# Designing a minibinder for the edge of a β-sheet

How does a small protein hold on to the edge of a β-sheet? The exposed backbone offers hydrogen bonds, but water competes for them, and the neighbouring side chains mix greasy, polar and charged groups. That was the problem posed by our target, a PEP-CTERM sorting domain-containing protein from Pseudoduganella buxea.

The target sequence: MLKQLIVVGALGACTLAHAEVKDLQVVFKGFINERTNTFDPNGRLQAFFSVDDLNNDGSYSLDEVVYFQAGSIYGTGCGDDYPVFTCLSSFSYTPGSAPIFQAEYAVHDEMFYRSESWNTGVSYSNSFSSMWGNSYYYGYRWTAETQTYVLSATAAVPEPEQYAMLGLGLAGLLAFSRRKRG

The starting minibinder, 72 residues long: QIIELTIFSGDDNKTVTLYINEDDSITAEDDSVIIVDDDSDYPELMDYDSDTNTVTVYNKEEAIEQIKKMAQ

Predicted complex (target, then binder):
């Protein structure tokens, strides 16, 4: 009796201590390439983020991002350490919807200017210029045909012997349901 | 590991649940989902095509390694 209550309390405590952090990959696919002004169905951008639902409302805001990486942007805050600026300035993710964020990276000194800018749903750019005239520009623009893939993963916890019995029952249910699936 | 792959296209979204088993095989919770491998050098670990009900796993060995890292 007391041991069963302690086990339930320990599981609850572990849940609270771990703070249900989710690690995600998001990929955006299919953009207008701004250099050619044509749709590239294979153009891809990716980001990684980890979120913790601190207010338990089923959605994630900027304050709940514990890890973020997209292109040259690393980190969840804004940092200005000359000549480098990096900032995740907005973030919103609700499971069942595409993540939305704005992030910027820049290196700007007397010799170089490099910038990378993310405005999801609108545009992405990556540019460089130097005092010697070297430059490049890469840009993507979101369209109605742009797809978003969000992948999350959690560890599968092996269960005790009770899973072996449940597995036998589940196998029976799967066999039964395949016959009834229509 | 338990994988949730969600795809957004237009106003619709679809979530597919997959498992990475102990032998590094990938299976779907819904057994009508078709799983195929693709060696193309794309950044997404997986995608899903609702017209064919097919999950494509890109570079399976690398995808599994990355997913295991995400699941830690």
């Amino acid at each position: 009796m007391l041991k069963q209550l302690i086990v339930v309390g320990a599981l609850g405590a572990c849940t609270l201590a771990h703070a249900e952090v989710k690690d995600l990959q998001v990929v955006f696919k299919g953009f207008i390439n701004e250099r050619t002004n044509t749709f590239d169905p294979n153009g891809r951008l990716q980001a990684f983020f980890s979120v913790d639902d601190l207010n338990n409302d089923g959605s994630y805001s900027l304050d709940e991002v514990v890890y973020f990486q997209a292109g040259s942007i690393y980190g969840t805050g804004c940092g200005d350490d000359y000549p480098v600026f990096t900032c995740l300035s907005s973030f919103s993710y609700t499971p069942g919807s595409a993540p939305i964020f704005q992030a910027e990276y820049a290196v700007h000194d007397e010799m170089f200017y490099r910038s990378e800018s993310w405005n999801t749903g609108v545009s992405y750019s990556n540019s460089f210029s130097s005092m010697w005239g070297n430059s490049y520009y890469y840009g993507y623009r979101w369209t109605a045909e742009t797809q978003t893939y969000v992948l999350s993963a959690t560890a599968a916890v092996p269960e005790p012997e009770q899973y072996a019995m449940l597995g036998l029952g589940l196998a029976g249910l799967l066999a039964f349901s395949r016959r009834k699936r229509g | 590991q338990i994988i949730e792959l969600t795809i957004f296209s237009g106003d619709d979204n679809k979530t597919v649940t997959l498992y990475i088993n102990e032998d590094d095989s990938i299976t779907a919770e819904d057994d009508s989902v078709i799983i195929v491998d693709d060696d193309s050098d794309y950044p997404e670990l997986m995608d899903y095509d609702s017209d064919t009900n097919t999950v494509t796993v890109y570079n399976k060995e690398e995808a599994i390694e990355q997913i295991k890292k995400m699941a830690q």

Every structure and binding outcome here was predicted by computer, not measured.

At the start, the binder's first strand ran along target Thr148 to Thr154. The binder loop from Tyr42 to Leu45 lay near target Gln25 and Arg44, and binder Met70 reached from a helix to target Leu151. In each round, a script made one swap in the current lead, the best binder so far.

## The paired strand and its adjoining loop

Round one tried E4L, and predicted binding was comparable to the start. Binder Glu4 had shared a backbone hydrogen bond with target Ser152; in a shifted pose, leucine only brushed Ser152 and Ala153. The contacts did not explain why that loss was tolerated. The starting design stayed.

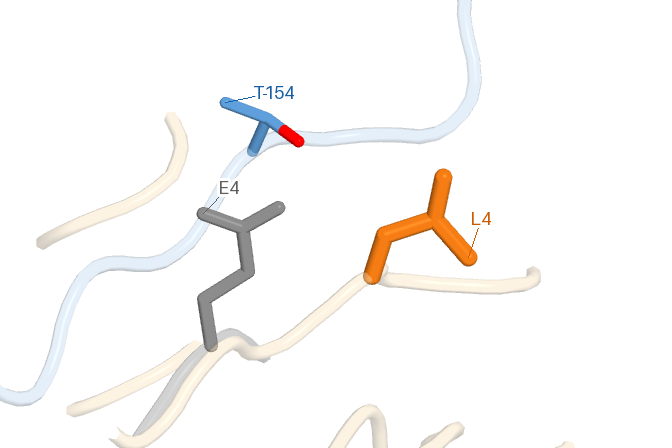
E4L near target Thr154, with the old binder overlaid on the new pose, the old side chain gray, the new one orange and target residues blue. Each close-up shows one of several predicted models, with close polar atoms joined by dashes; the text goes by what most predictions agree on, which may be fewer bonds.

Round two brought F8E, which, by the model's account, likely enhanced binding. Binder Phe8 had covered the target's Gly96 to Ala98 loop and paired with Thr148. Glutamate instead hydrogen-bonded to the backbone of target Gly96 and paired with Val150. The strand had slid two residues along, so binder Glu4 now paired with target Thr154, and binder Ile2 with target Ala156. This new register may have mattered as much as the polar contact. F8E was carried forward.

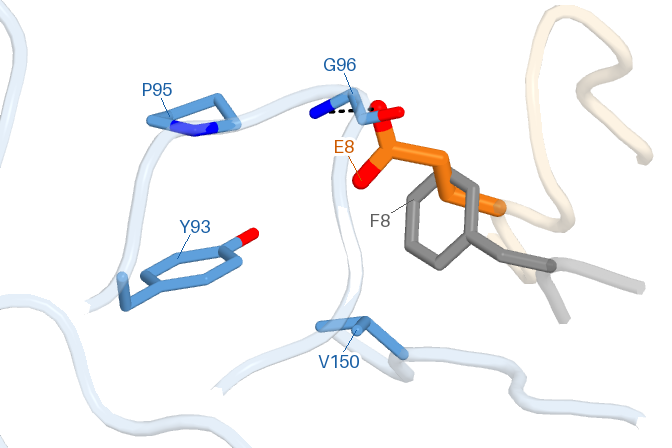
F8E with target Tyr93, Pro95, Gly96 and Val150, the old binder overlaid on the new pose.

In round three, the I3K form was predicted to perform far worse than the current lead. Binder Ile3 had grazed target Ala153, Thr154 and Ala156. Lysine settled against Ala156, but the pose moved, and binder Leu45 and Gln66 left target Phe48. Perhaps isoleucine, a good strand former, had supported the binder's own fold.

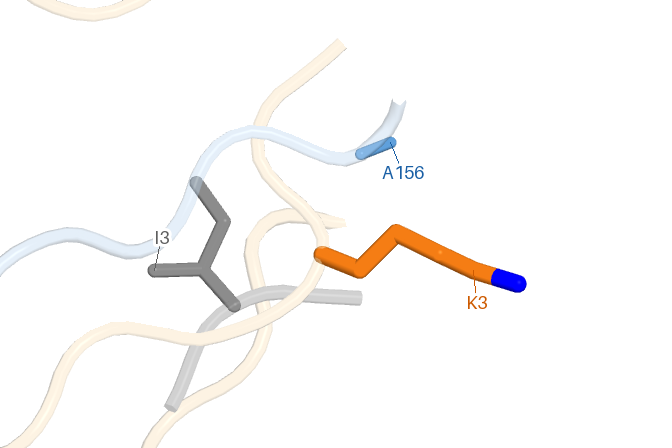
I3K beside target Ala156, the old binder overlaid on the new pose.

With G10V, in round four, binding was expected to be better. Binder Gly10, just past the strand, had hardly reached target Gly96. Valine lay against target Ser97, Ala98 and Thr148 and paired with the Thr148 backbone. A small branched side chain plausibly filled empty space and steadied a flexible loop. The swap was kept.

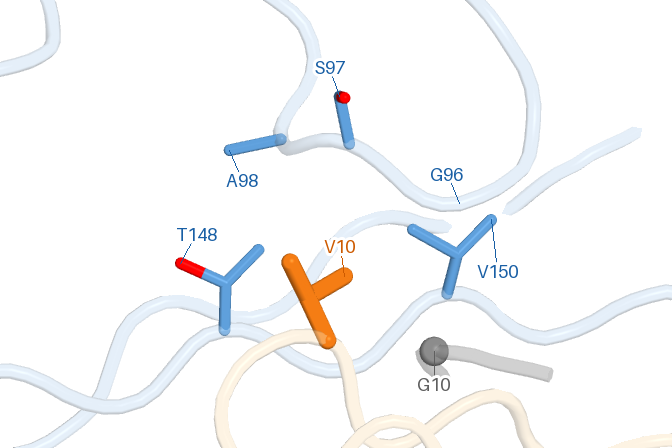
G10V among target Gly96, Ser97, Ala98, Thr148 and Val150.

Round five tested L5V, and the model said it likely strengthened binding. Binder Leu5 had skimmed target Ser152 and Ala153, whereas valine rested on target Leu151, as binder Met70 now did too. Compact and suited to strands, valine probably let this hydrophobic cluster close up. It joined the current lead.

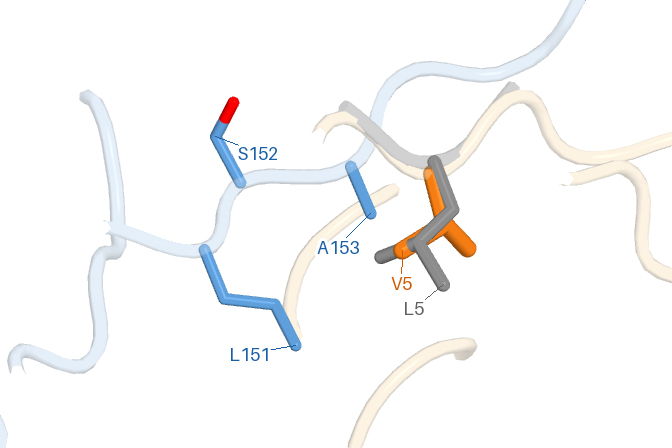
L5V with target Leu151, Ser152 and Ala153.

## The flanking strand and helix

In round six, the Y58A form fared worse in prediction than the current lead. Binder Tyr58, on the sixth strand, had hydrogen-bonded to target Arg44. Alanine made no lasting contact, and binder Pro43 lost its hold on target Gln25 and Gln46. Tyrosine's reach and hydroxyl apparently helped secure this flank.

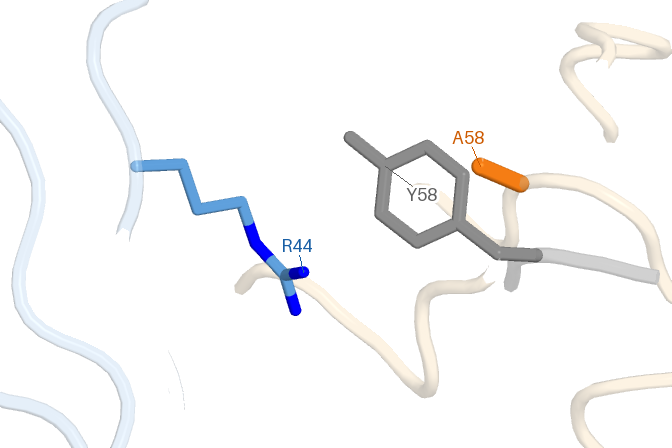
Y58A near target Arg44.

With K69H, in round seven, modelled binding was comparable, and the current lead stood. On the binder's helix, lysine and histidine alike only grazed target Asp23, so there was probably little to lose.

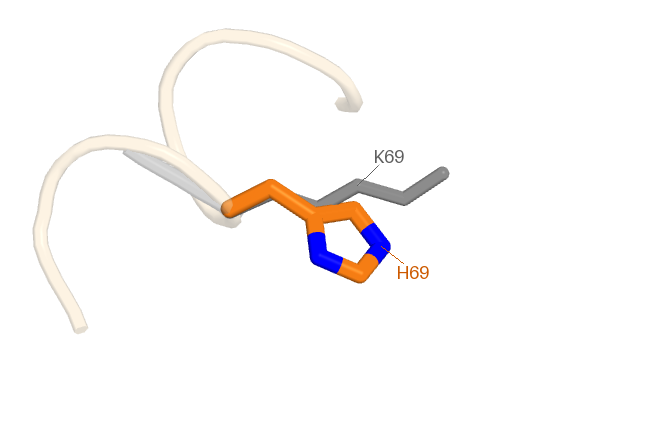
K69H, with no target residue close enough to be drawn.

## Along the sheet edge

Round eight introduced I7W, which the model suggested diminished binding. Binder Ile7 had spanned target Tyr149 and Leu151. Tryptophan kept only Tyr149, and neighbouring binder Glu8 lost its bond to target Gly96. The bulky ring seemed a poor fit for this stretch of strand.

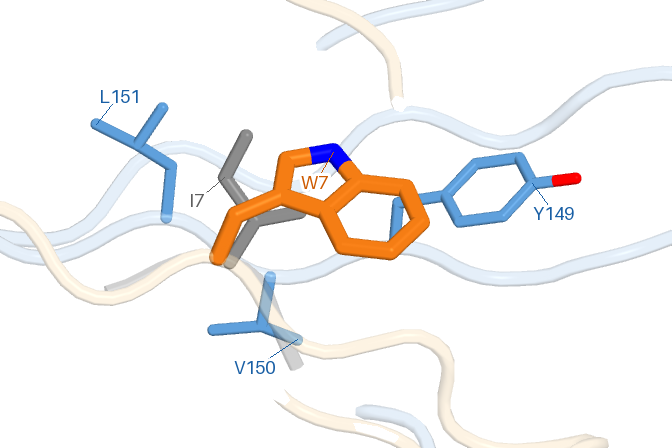
I7W with target Tyr149, Val150 and Leu151.

In round nine, the D11N form was computed to be on a par with the current lead and was not kept. Binder Asp11, in the loop, had touched target Gln147 and hydrogen-bonded to the Thr148 backbone. Asparagine did both and also bonded to the backbone of target Thr146. Neither the charge nor the added bond appeared decisive.

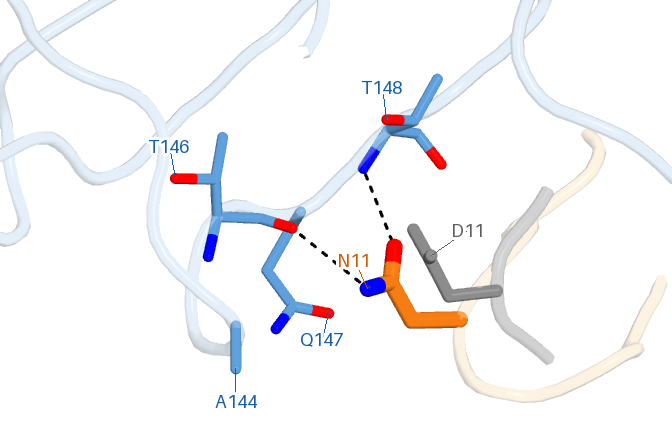
D11N with target Ala144, Thr146, Gln147 and Thr148.

With V5W, in round ten, predicted binding was poorer. Tryptophan met target Leu151 as valine had, but binder Ile7 lost its contact there. Since valine had also beaten leucine, this strand position seemed to prefer a compact side chain.

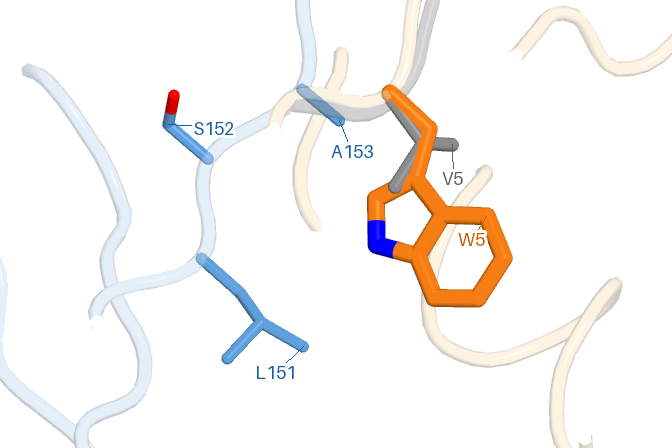
V5W with target Leu151, Ser152 and Ala153.

## The loop across the sheet face

Round eleven made Y42D, which, according to the model, likely weakened binding. Binder Tyr42 had leaned on target Arg44. Aspartate found no stable partner, and binder Pro43 and Leu45 lost their backbone bonds to target Gln25. An acid near arginine may sound attractive, but the broad ring probably supplied a surface that short aspartate could not.

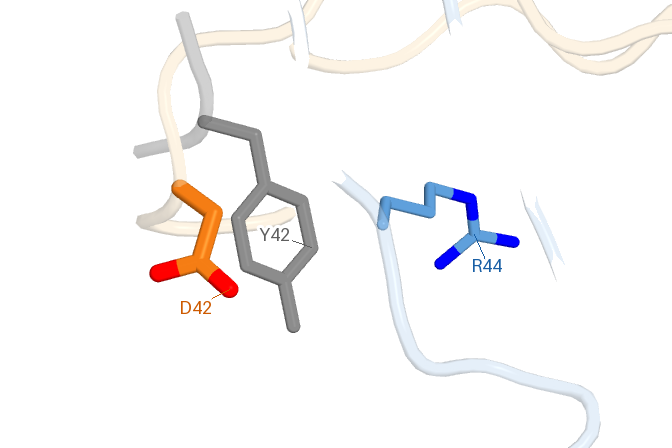
Y42D near target Arg44.

In round twelve, the L45I form did worse than the current lead in the calculation. Binder Leu45 had nestled against target Gln25, Phe48 and Leu151, with its backbone bonded to Gln25. Isoleucine retained only Phe48, and nearby loop contacts fell away. The two are isomers, so the likely cause was shape: isoleucine branches closer to the backbone.

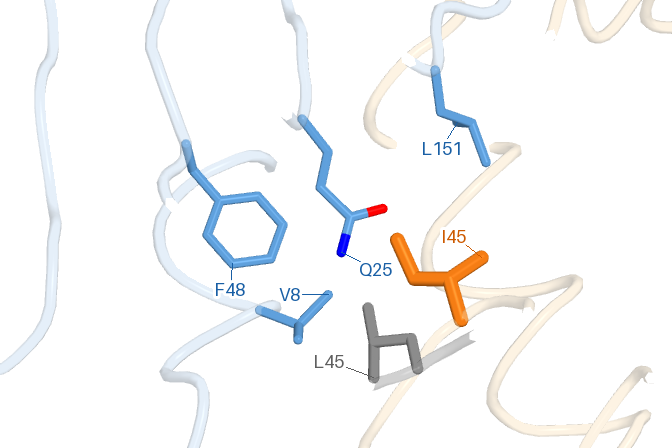
L45I among target Val8, Gln25, Phe48 and Leu151.

## Around the ends of the paired strand

With D11F, in round thirteen, binding was expected to be much the same, leaving the current lead in place. Phenylalanine kept binder Asp11's contact with target Gln147 but gave up the hydrogen bond to Thr148, suggesting that this bond was dispensable.

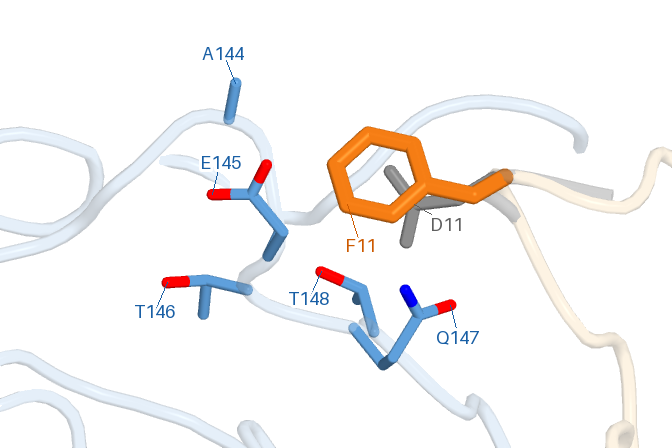
D11F with target Ala144, Glu145, Thr146, Gln147 and Thr148.

Round fourteen tried Q1M, which the model indicated had little effect on binding. At the binder's tip, glutamine and methionine both rested on target Ala155, so polarity seemed unimportant there. Glutamine stayed.

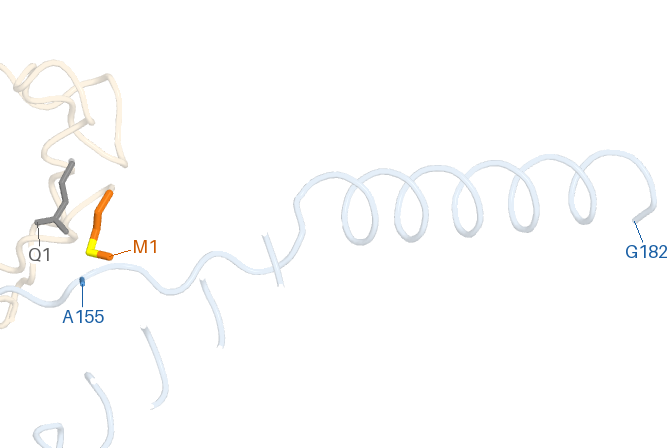
Q1M with target Ala155 and Gly182.

In round fifteen, the D11P form was predicted to perform far worse than the current lead. Proline lost binder Asp11's contacts with target Gln147 and Thr148. Because asparagine and phenylalanine had been tolerated, the trouble probably lay in proline's constrained backbone, which may have redirected the loop.

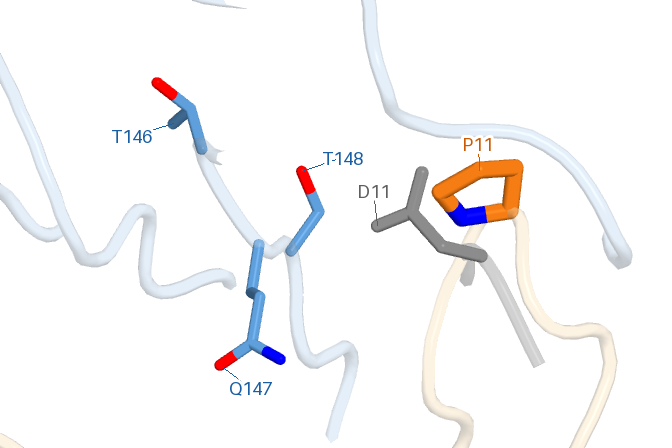
D11P with target Thr146, Gln147 and Thr148.

When E4L was made again in round sixteen, now on the current lead, modelled binding was poorer. Leucine preserved binder Glu4's backbone pairing with target Thr154, yet the distant binder Pro43 and Glu44 lost contacts with target Gln25, Gln46 and Val27. The local contacts did not explain this, but a swap that was neutral in one background had become costly in another.

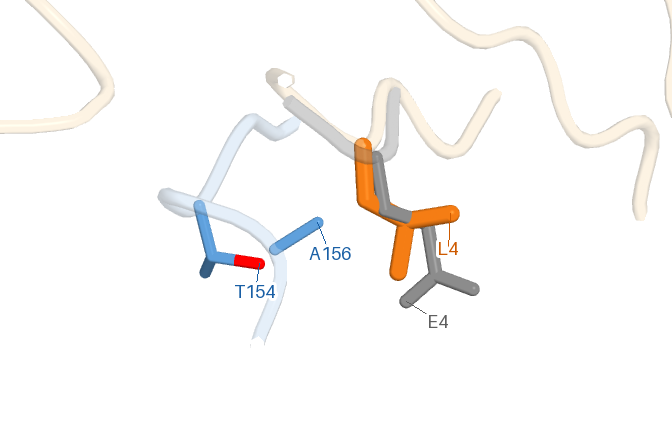
E4L with target Thr154 and Ala156.

## The basic patch

Round seventeen brought D47W, and the model said it likely reduced binding. Binder Asp47, on the fifth strand, had formed a salt bridge with target Lys29. Tryptophan spread over target Val27, Lys29 and Tyr149, while binder Tyr58 lost its bond to target Arg44. The added packing apparently failed to repay those polar losses.

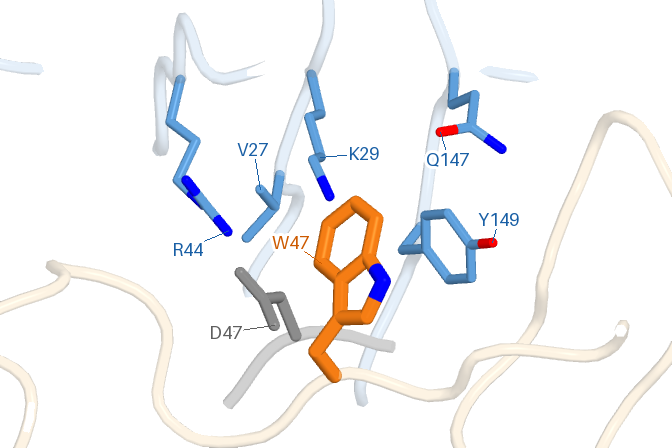
D47W among target Val27, Lys29, Arg44, Gln147 and Tyr149.

## The whole interface

The best design carried L5V/F8E/G10V. It was predicted to bind far better than the start, with a confidently modelled interface.

Its sequence: QIIEVTIESVDDNKTVTLYINEDDSITAEDDSVIIVDDDSDYPELMDYDSDTNTVTVYNKEEAIEQIKKMAQ

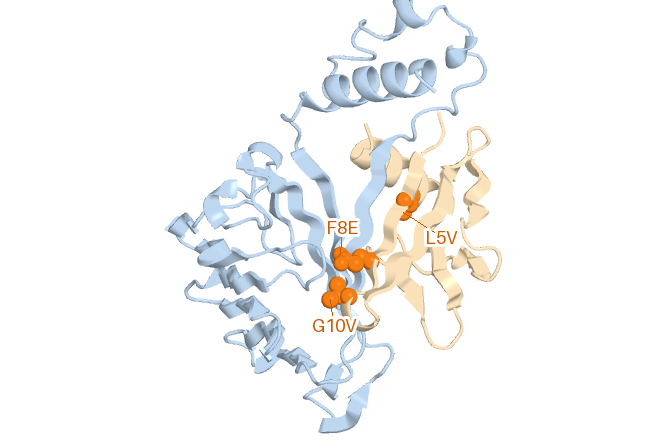
The final complex, with the target pale blue, the binder pale orange and side chains that differ from the start as orange spheres.

So what did this target want? The predictions favored a binder strand paired along target Thr148 to Ala156 through the backbones of binder positions 2, 4, 6, 8 and 10. They favored glutamate at 8 facing target Gly96, valine at 10 against target Ser97 and Ala98, and compact, branched hydrophobic residues at 5 and 7 beside target Leu151, which binder Met70 also covered.

Across the sheet face, they favored keeping binder Leu45 against target Gln25 and Phe48, binder Tyr42 and Tyr58 at target Arg44, and binder Asp47 opposite target Lys29. Binder Glu44 also formed a salt bridge with target Arg44, though it was never varied.

Binder positions 1 and 69 tolerated the swaps tried, as did 11, except for proline. The predictions also argued against tryptophan at binder positions 5, 7 or 47, lysine at 3, isoleucine at 45, short replacements for those two tyrosines and, in the final background, leucine at 4.